How can one binder satisfy a surface where charged, polar and greasy groups lie side by side, when burying a polar group strips away its water? The target here is an archaeal glutaredoxin domain-containing protein, and the binder is an antibody Fv. All structures and binding changes come from computer modelling, not measurement.

Target: MKKTILFVMPSCDKCIDIKRYFDEKNISYKLYNIATIEGMDEFKRIYNKIKDQIKHNPDGSVCIPVVLFFDDKENLINAANSLDEVKRITEHASLRELNQG

Starting design: VH: DVQLQESGPSLVKPSQTLSLTCSVTGDVKYVKDLSWIRKFPGNRLEYMGYVYQDGETEYNPSLKSRISITRDTSKNQYYLDLNSVTTEDTATYYCANKFRSYWGQGTLVTVSA VL: DIVLTQSPATLSVTPGNSVSLSCRASQSVITALHWYQQKSHESPRLLIKYASKLESGIPSRFSGSGSGTDFTLSINSVETEDFGMYFCQQDLNYPLTFGGGTKLEIK

H: and L: mark heavy and light chain residues, numbered sequentially along each chain; unprefixed residues are the target's. Each candidate is compared with the parent sequence, the best design so far.

Problem. True or false: leucine in place of H:Lys32 and H:Lys98, with glutamine in place of H:Asp54, changes predicted binding very little.

Solution. False; it deteriorates sharply, and no reliable pose emerges. The lysines hydrogen-bond to the backbone of Asn26 and Tyr29 respectively, which leucine's side chain cannot do. H:Asp54 only grazes Lys2 and Lys3.

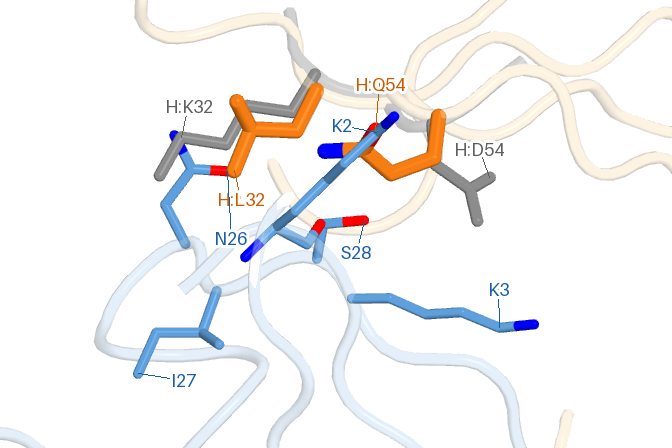
Leucine at H:32 and glutamine at H:54, overlaid on the parent pose near Lys3 and Asn26, with old side chains gray, new ones orange and target residues blue. These views use one predicted model apiece and draw its polar contacts as dashes; some don't hold up in repeat predictions, and the text doesn't count them.

Problem. What happens to predicted binding with proline in place of H:Glu56, valine in place of L:Ile30, and phenylalanine in place of L:Leu92 and L:Asn93?

Solution. It likely goes down. Valine keeps packing on Ile16, and L:Phe92 settles against Val8, Cys15 and Ile16. However, proline forfeits a salt bridge to Lys3, and L:Phe93 a hydrogen bond to Asn33, perhaps outweighing the added packing.

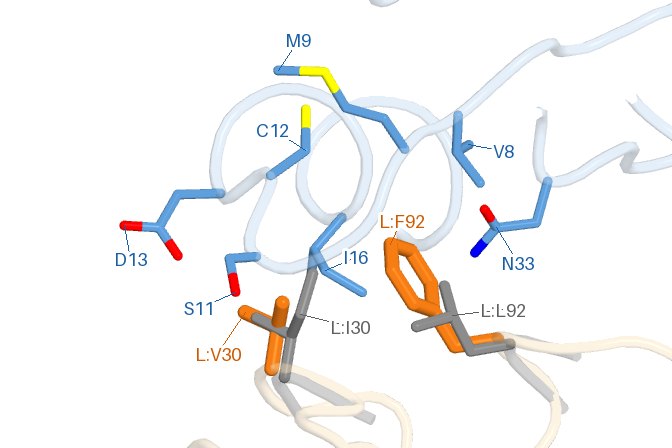
Valine at L:30 and phenylalanine at L:92, with Val8, Ser11 and Ile16.

Problem. Would aspartate in place of H:Tyr30, asparagine in place of H:Tyr52, tyrosine in place of H:Phe99 and lysine in place of L:Leu92 make a stronger or weaker candidate?

Solution. Much weaker, it seems, and the pose is unresolved. Possible costs include removing the H:Tyr52 ring from Tyr29 and Lys30 and bringing a charge near greasy Val8 and Ile16.

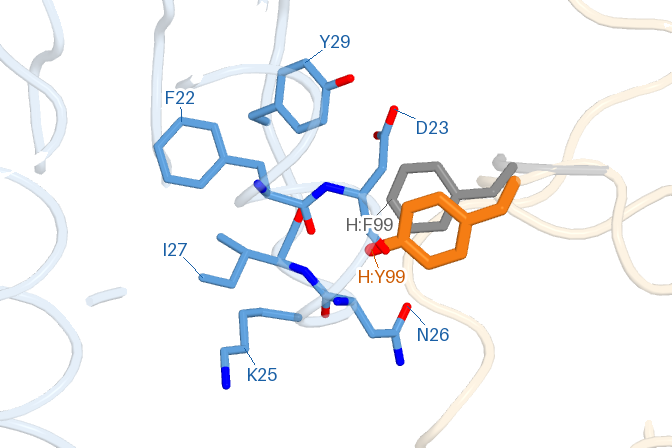
Tyrosine at H:99, overlaid on the parent pose near Asp23, Asn26 and Tyr29.

Problem. True or false: isoleucine in place of H:Asp54, proline in place of L:Thr31 and glycine in place of L:Leu92 change predicted binding very little.

Solution. False; it falls steeply, with no trustworthy pose. All three original residues touch the target only lightly, so contacts explain little. Proline and glycine may disturb the loop shapes.

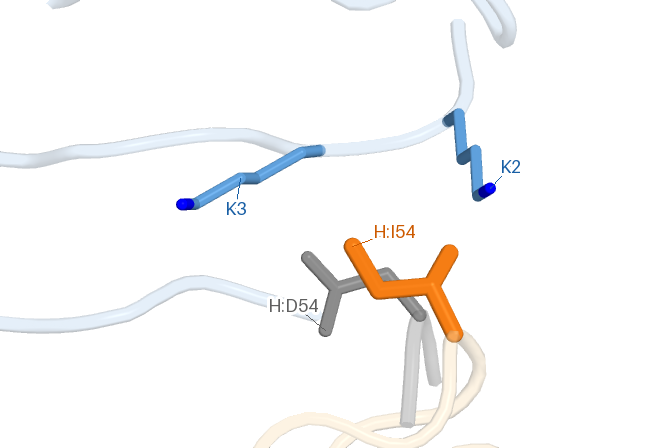
Isoleucine at H:54, overlaid on the parent pose near Lys2 and Lys3.

Problem. What happens to predicted binding with isoleucine in place of H:Asp54, leucine in place of L:Ile30, arginine in place of L:Tyr50 and tyrosine in place of L:Asp91?

Solution. It likely plunges, and the model cannot place the binder reliably. In the parent sequence, L:Tyr50 lies along a target helix, hydrogen-bonding to Lys19 and Asp23, while L:Asp91 forms a salt bridge with Lys19. Removing that acid and adding arginine plausibly repels Lys19 and Arg20.

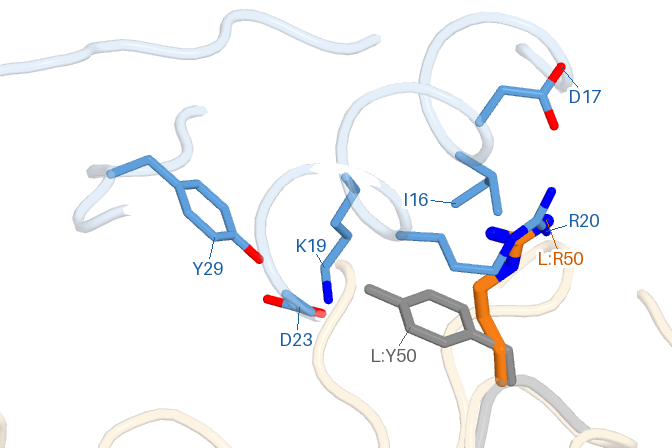
Arginine at L:50, overlaid on the parent pose near Lys19, Arg20 and Asp23.

Problem. Would asparagine in place of H:Glu56, tyrosine in place of L:His34 and glutamate in place of L:Asn93 strengthen or weaken binding?

Solution. Weaken it greatly, the model predicts. Tyrosine gains a hydrogen bond to Lys19, glutamate keeps the one to Asn33, and H:Glu58 pairs with Lys30. Neutral H:Asn56 loses the Lys3 salt bridge, a possible cause, though contacts hardly explain so large a drop.

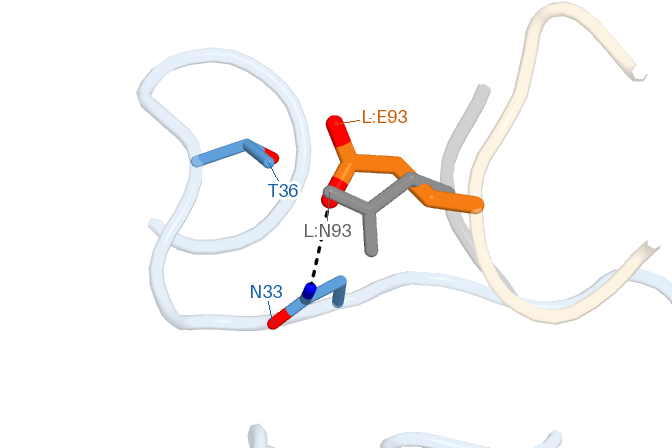
Glutamate at L:93, with Asn33 and Thr36.

Problem. True or false: arginine in place of H:Lys32 and H:Lys98, glutamate in place of H:Asp54 and tyrosine in place of L:Leu92 change predicted binding very little.

Solution. False; it deteriorates. Both arginines preserve the bonds to the target backbone, glutamate rests against Lys3, and tyrosine adds packing and a hydrogen bond to the Met9 backbone. These contacts do not explain the decline.

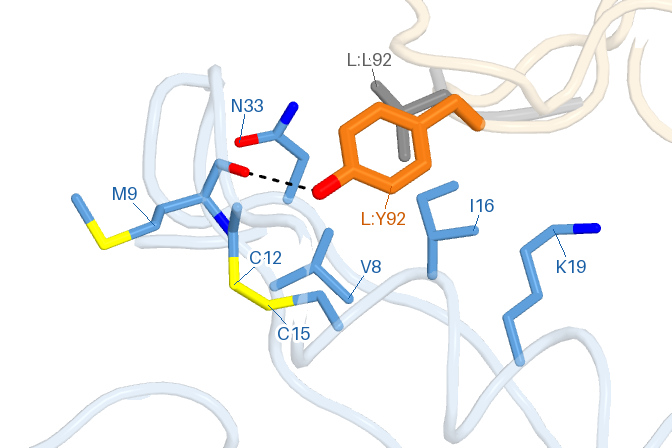
Tyrosine at L:92, with Val8, Met9 and Ile16.

Problem. What happens to predicted binding with threonine in place of H:Phe99, isoleucine in place of L:Lys53 and aspartate in place of L:Asn93?

Solution. It likely stays put, so the parent sequence stands. Threonine keeps contact with Asp23 but gives up Asn26 and Tyr29, isoleucine brushes Arg20, and aspartate loses the Asn33 hydrogen bond. H:Gln53 gains one to Ser28, so losses and gains may cancel.

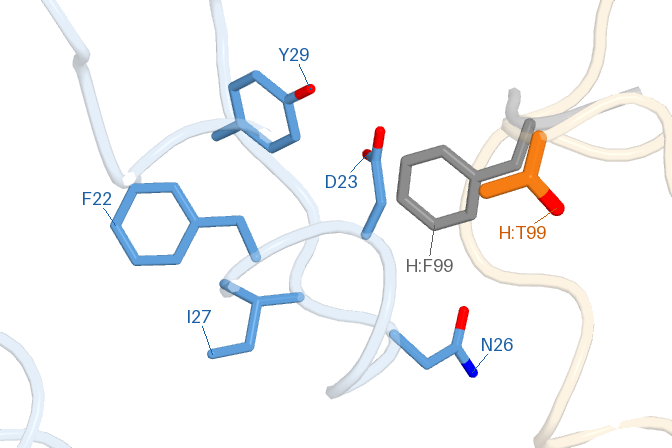
Threonine at H:99, with Asp23, Asn26 and Tyr29.

Problem. Would isoleucine in place of H:Tyr30, tryptophan in place of L:Tyr50 and tyrosine in place of L:Asn93 make a stronger or weaker candidate?

Solution. Far weaker, it seems. Isoleucine keeps the bond to Asn26, which uses the binder's backbone. Tryptophan covers the same helix residues but loses the hydrogen bonds to Lys19 and Asp23, and L:Tyr93 loses the one to Asn33. Packing apparently cannot replace these polar partners.

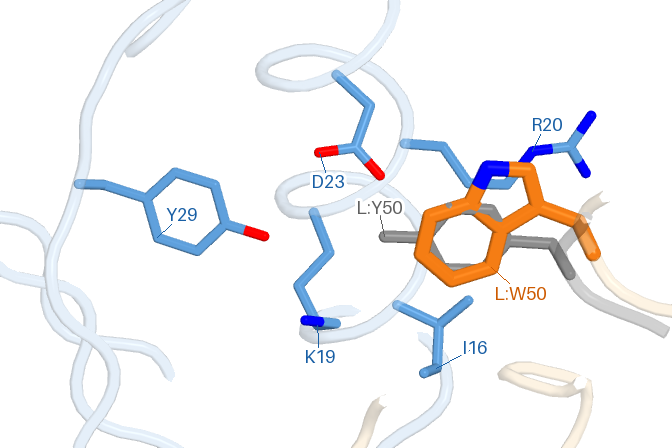
Tryptophan at L:50, with Ile16, Lys19, Arg20 and Asp23.

Problem. True or false: serine in place of H:Asp33 and L:Thr31, alanine in place of H:Tyr52 and asparagine in place of L:Tyr50 change predicted binding very little.

Solution. False; it drops heavily, leaving no dependable pose. Every side chain shrinks, probably withdrawing support from Ser28, held by H:Asp33, and from the strand and helix that the tyrosines cover.

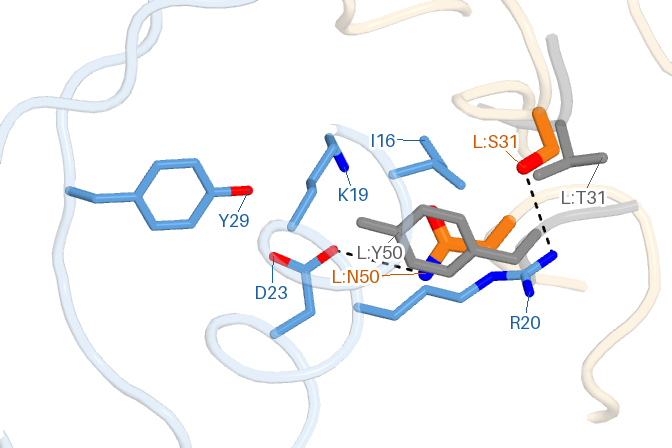
Asparagine at L:50 and serine at L:31, overlaid on the parent pose near Ile16, Lys19 and Asp23.

Problem. What happens to predicted binding with arginine in place of H:Lys98, serine in place of L:Ala32 and phenylalanine in place of L:Leu92?

Solution. It likely goes up, and this candidate becomes the parent sequence. Arginine retains the hold on Tyr29, and serine's hydroxyl adds a hydrogen bond to Lys19. Phenylalanine packs against nonpolar Val8, Pro10 and Ile16, where leucine made only glancing contacts. The arginine and phenylalanine also appeared in weaker candidates, so credit belongs to the combination.

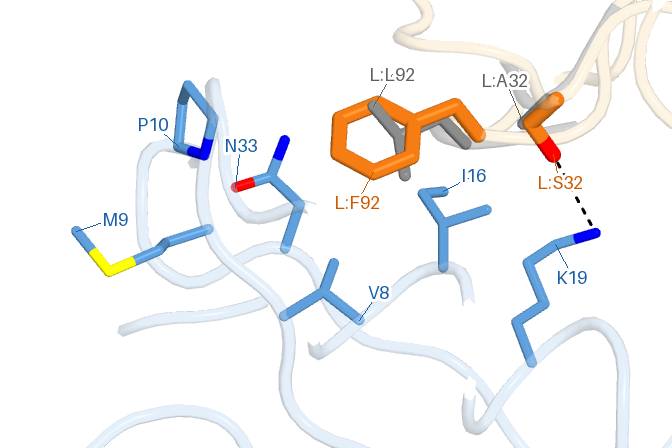
Phenylalanine at L:92 and serine at L:32, with Val8, Pro10, Ile16 and Lys19.

Problem. Would aspartate in place of H:Glu56, tyrosine in place of H:Arg98 and threonine in place of L:Tyr94 strengthen or weaken binding?

Solution. Weaken it considerably, by prediction. Glutamate now bridges Lys3 and Lys30, whereas aspartate here pairs only with Lys3. Threonine remains marginal, and H:Tyr98 loses steady contact altogether. Releasing Tyr29 is a plausible cost.

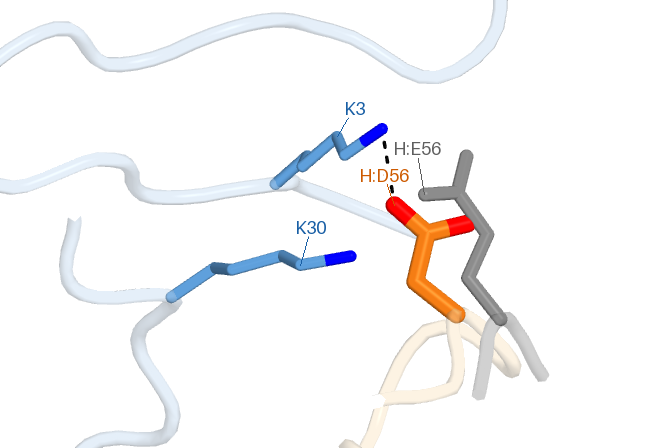
Aspartate at H:56, with Lys3 and Lys30.

Problem. True or false: isoleucine in place of L:Val29, with histidine in place of L:Ser32 and L:Tyr50, changes predicted binding very little.

Solution. False; it worsens severely, and the pose becomes uncertain. Two hydroxyls that bond to Lys19 disappear, and histidine's differently shaped side chain may fit neither position.

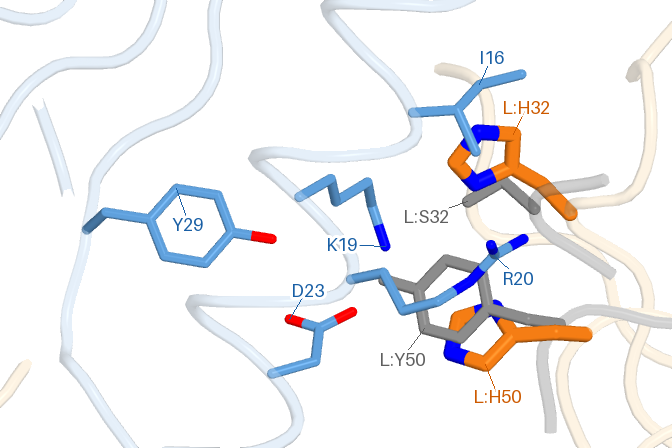
Histidines at L:32 and L:50, overlaid on the parent pose near Lys19 and Asp23.

Problem. What happens to predicted binding with aspartate in place of H:Glu56, alanine in place of H:Glu58, threonine in place of H:Phe99 and isoleucine in place of L:Lys53?

Solution. It likely rises, and all four edits enter the parent sequence. Aspartate reaches both Lys3 and Lys30 this time, with no close approach to like-charged Glu74. Alanine removes an acid near Glu38, and isoleucine skims Arg20. The smaller threonine still touches Asp23, which gains a salt bridge to H:Arg98. Better charge matching may be responsible, though no edit is isolated.

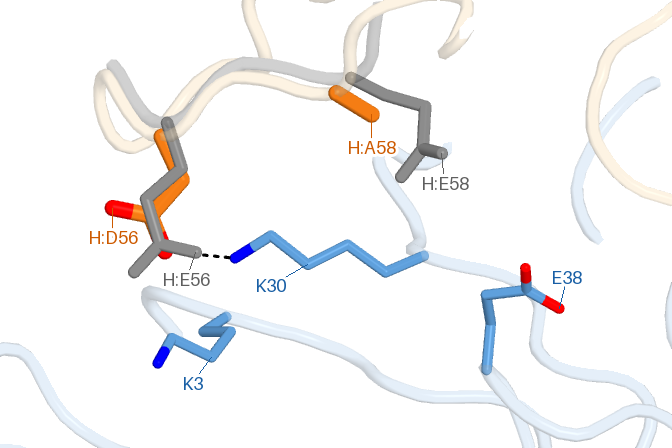
Aspartate at H:56 and alanine at H:58, with Lys3, Lys30 and Glu38.

Problem. Would arginine in place of H:Lys32, leucine in place of H:Gln53 and threonine in place of H:Arg98 make a stronger or weaker candidate?

Solution. Weaker, it seems. H:Arg32 keeps the Asn26 bond, but the backbone hydrogen bond from H:53 to Ser28 disappears. Short, neutral threonine loses both the Asp23 salt bridge and the hold on Tyr29, probably a substantial cost.

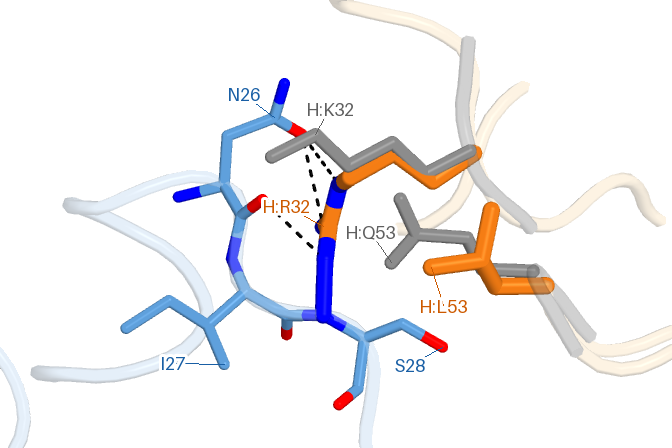
Arginine at H:32 and leucine at H:53, with Asn26 and Ser28.

The best design overall carries serine at L:32, phenylalanine at L:92, isoleucine at L:53, aspartate at H:56, alanine at H:58, arginine at H:98 and threonine at H:99. It is predicted to bind better than the starting design, with a confidently modelled interface.

Final design: VH: DVQLQESGPSLVKPSQTLSLTCSVTGDVKYVKDLSWIRKFPGNRLEYMGYVYQDGDTAYNPSLKSRISITRDTSKNQYYLDLNSVTTEDTATYYCANRTRSYWGQGTLVTVSA VL: DIVLTQSPATLSVTPGNSVSLSCRASQSVITSLHWYQQKSHESPRLLIKYASILESGIPSRFSGSGSGTDFTLSINSVETEDFGMYFCQQDFNYPLTFGGGTKLEIK

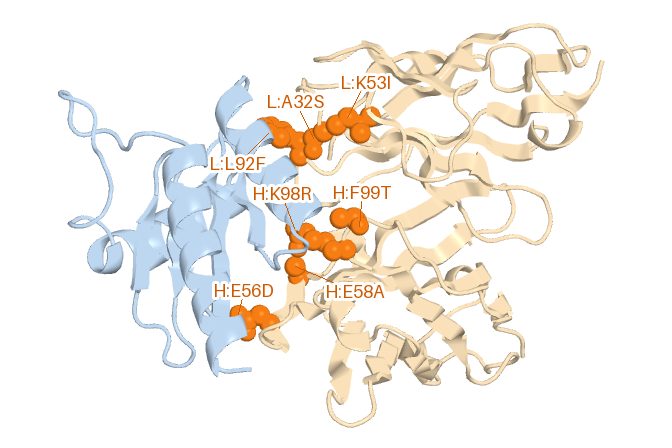
The whole final complex, target pale blue and binder pale orange, with side chains that differ from the start as orange spheres.

Along the target helix, the predictions favor tyrosine at L:50 for both packing and hydrogen bonds, with a small hydroxyl at L:32 and an acid at L:91 serving Lys19. Nonpolar L:Ile30 and L:Phe92 cover the patch around Ile16. On the heavy chain, they favor a long, positive side chain at H:98 for Tyr29 and Asp23, an acid at H:56 for Lys3 and Lys30, and retention of H:Lys32, H:Asp33 and H:Tyr52 along Asn26 to Lys30.

They argue against replacing either L:Tyr50 or H:Tyr52, removing the charge at H:56 or H:98, and trading polar partners for bulk alone. Because edits always come in groups, these preferences for individual positions remain inferences.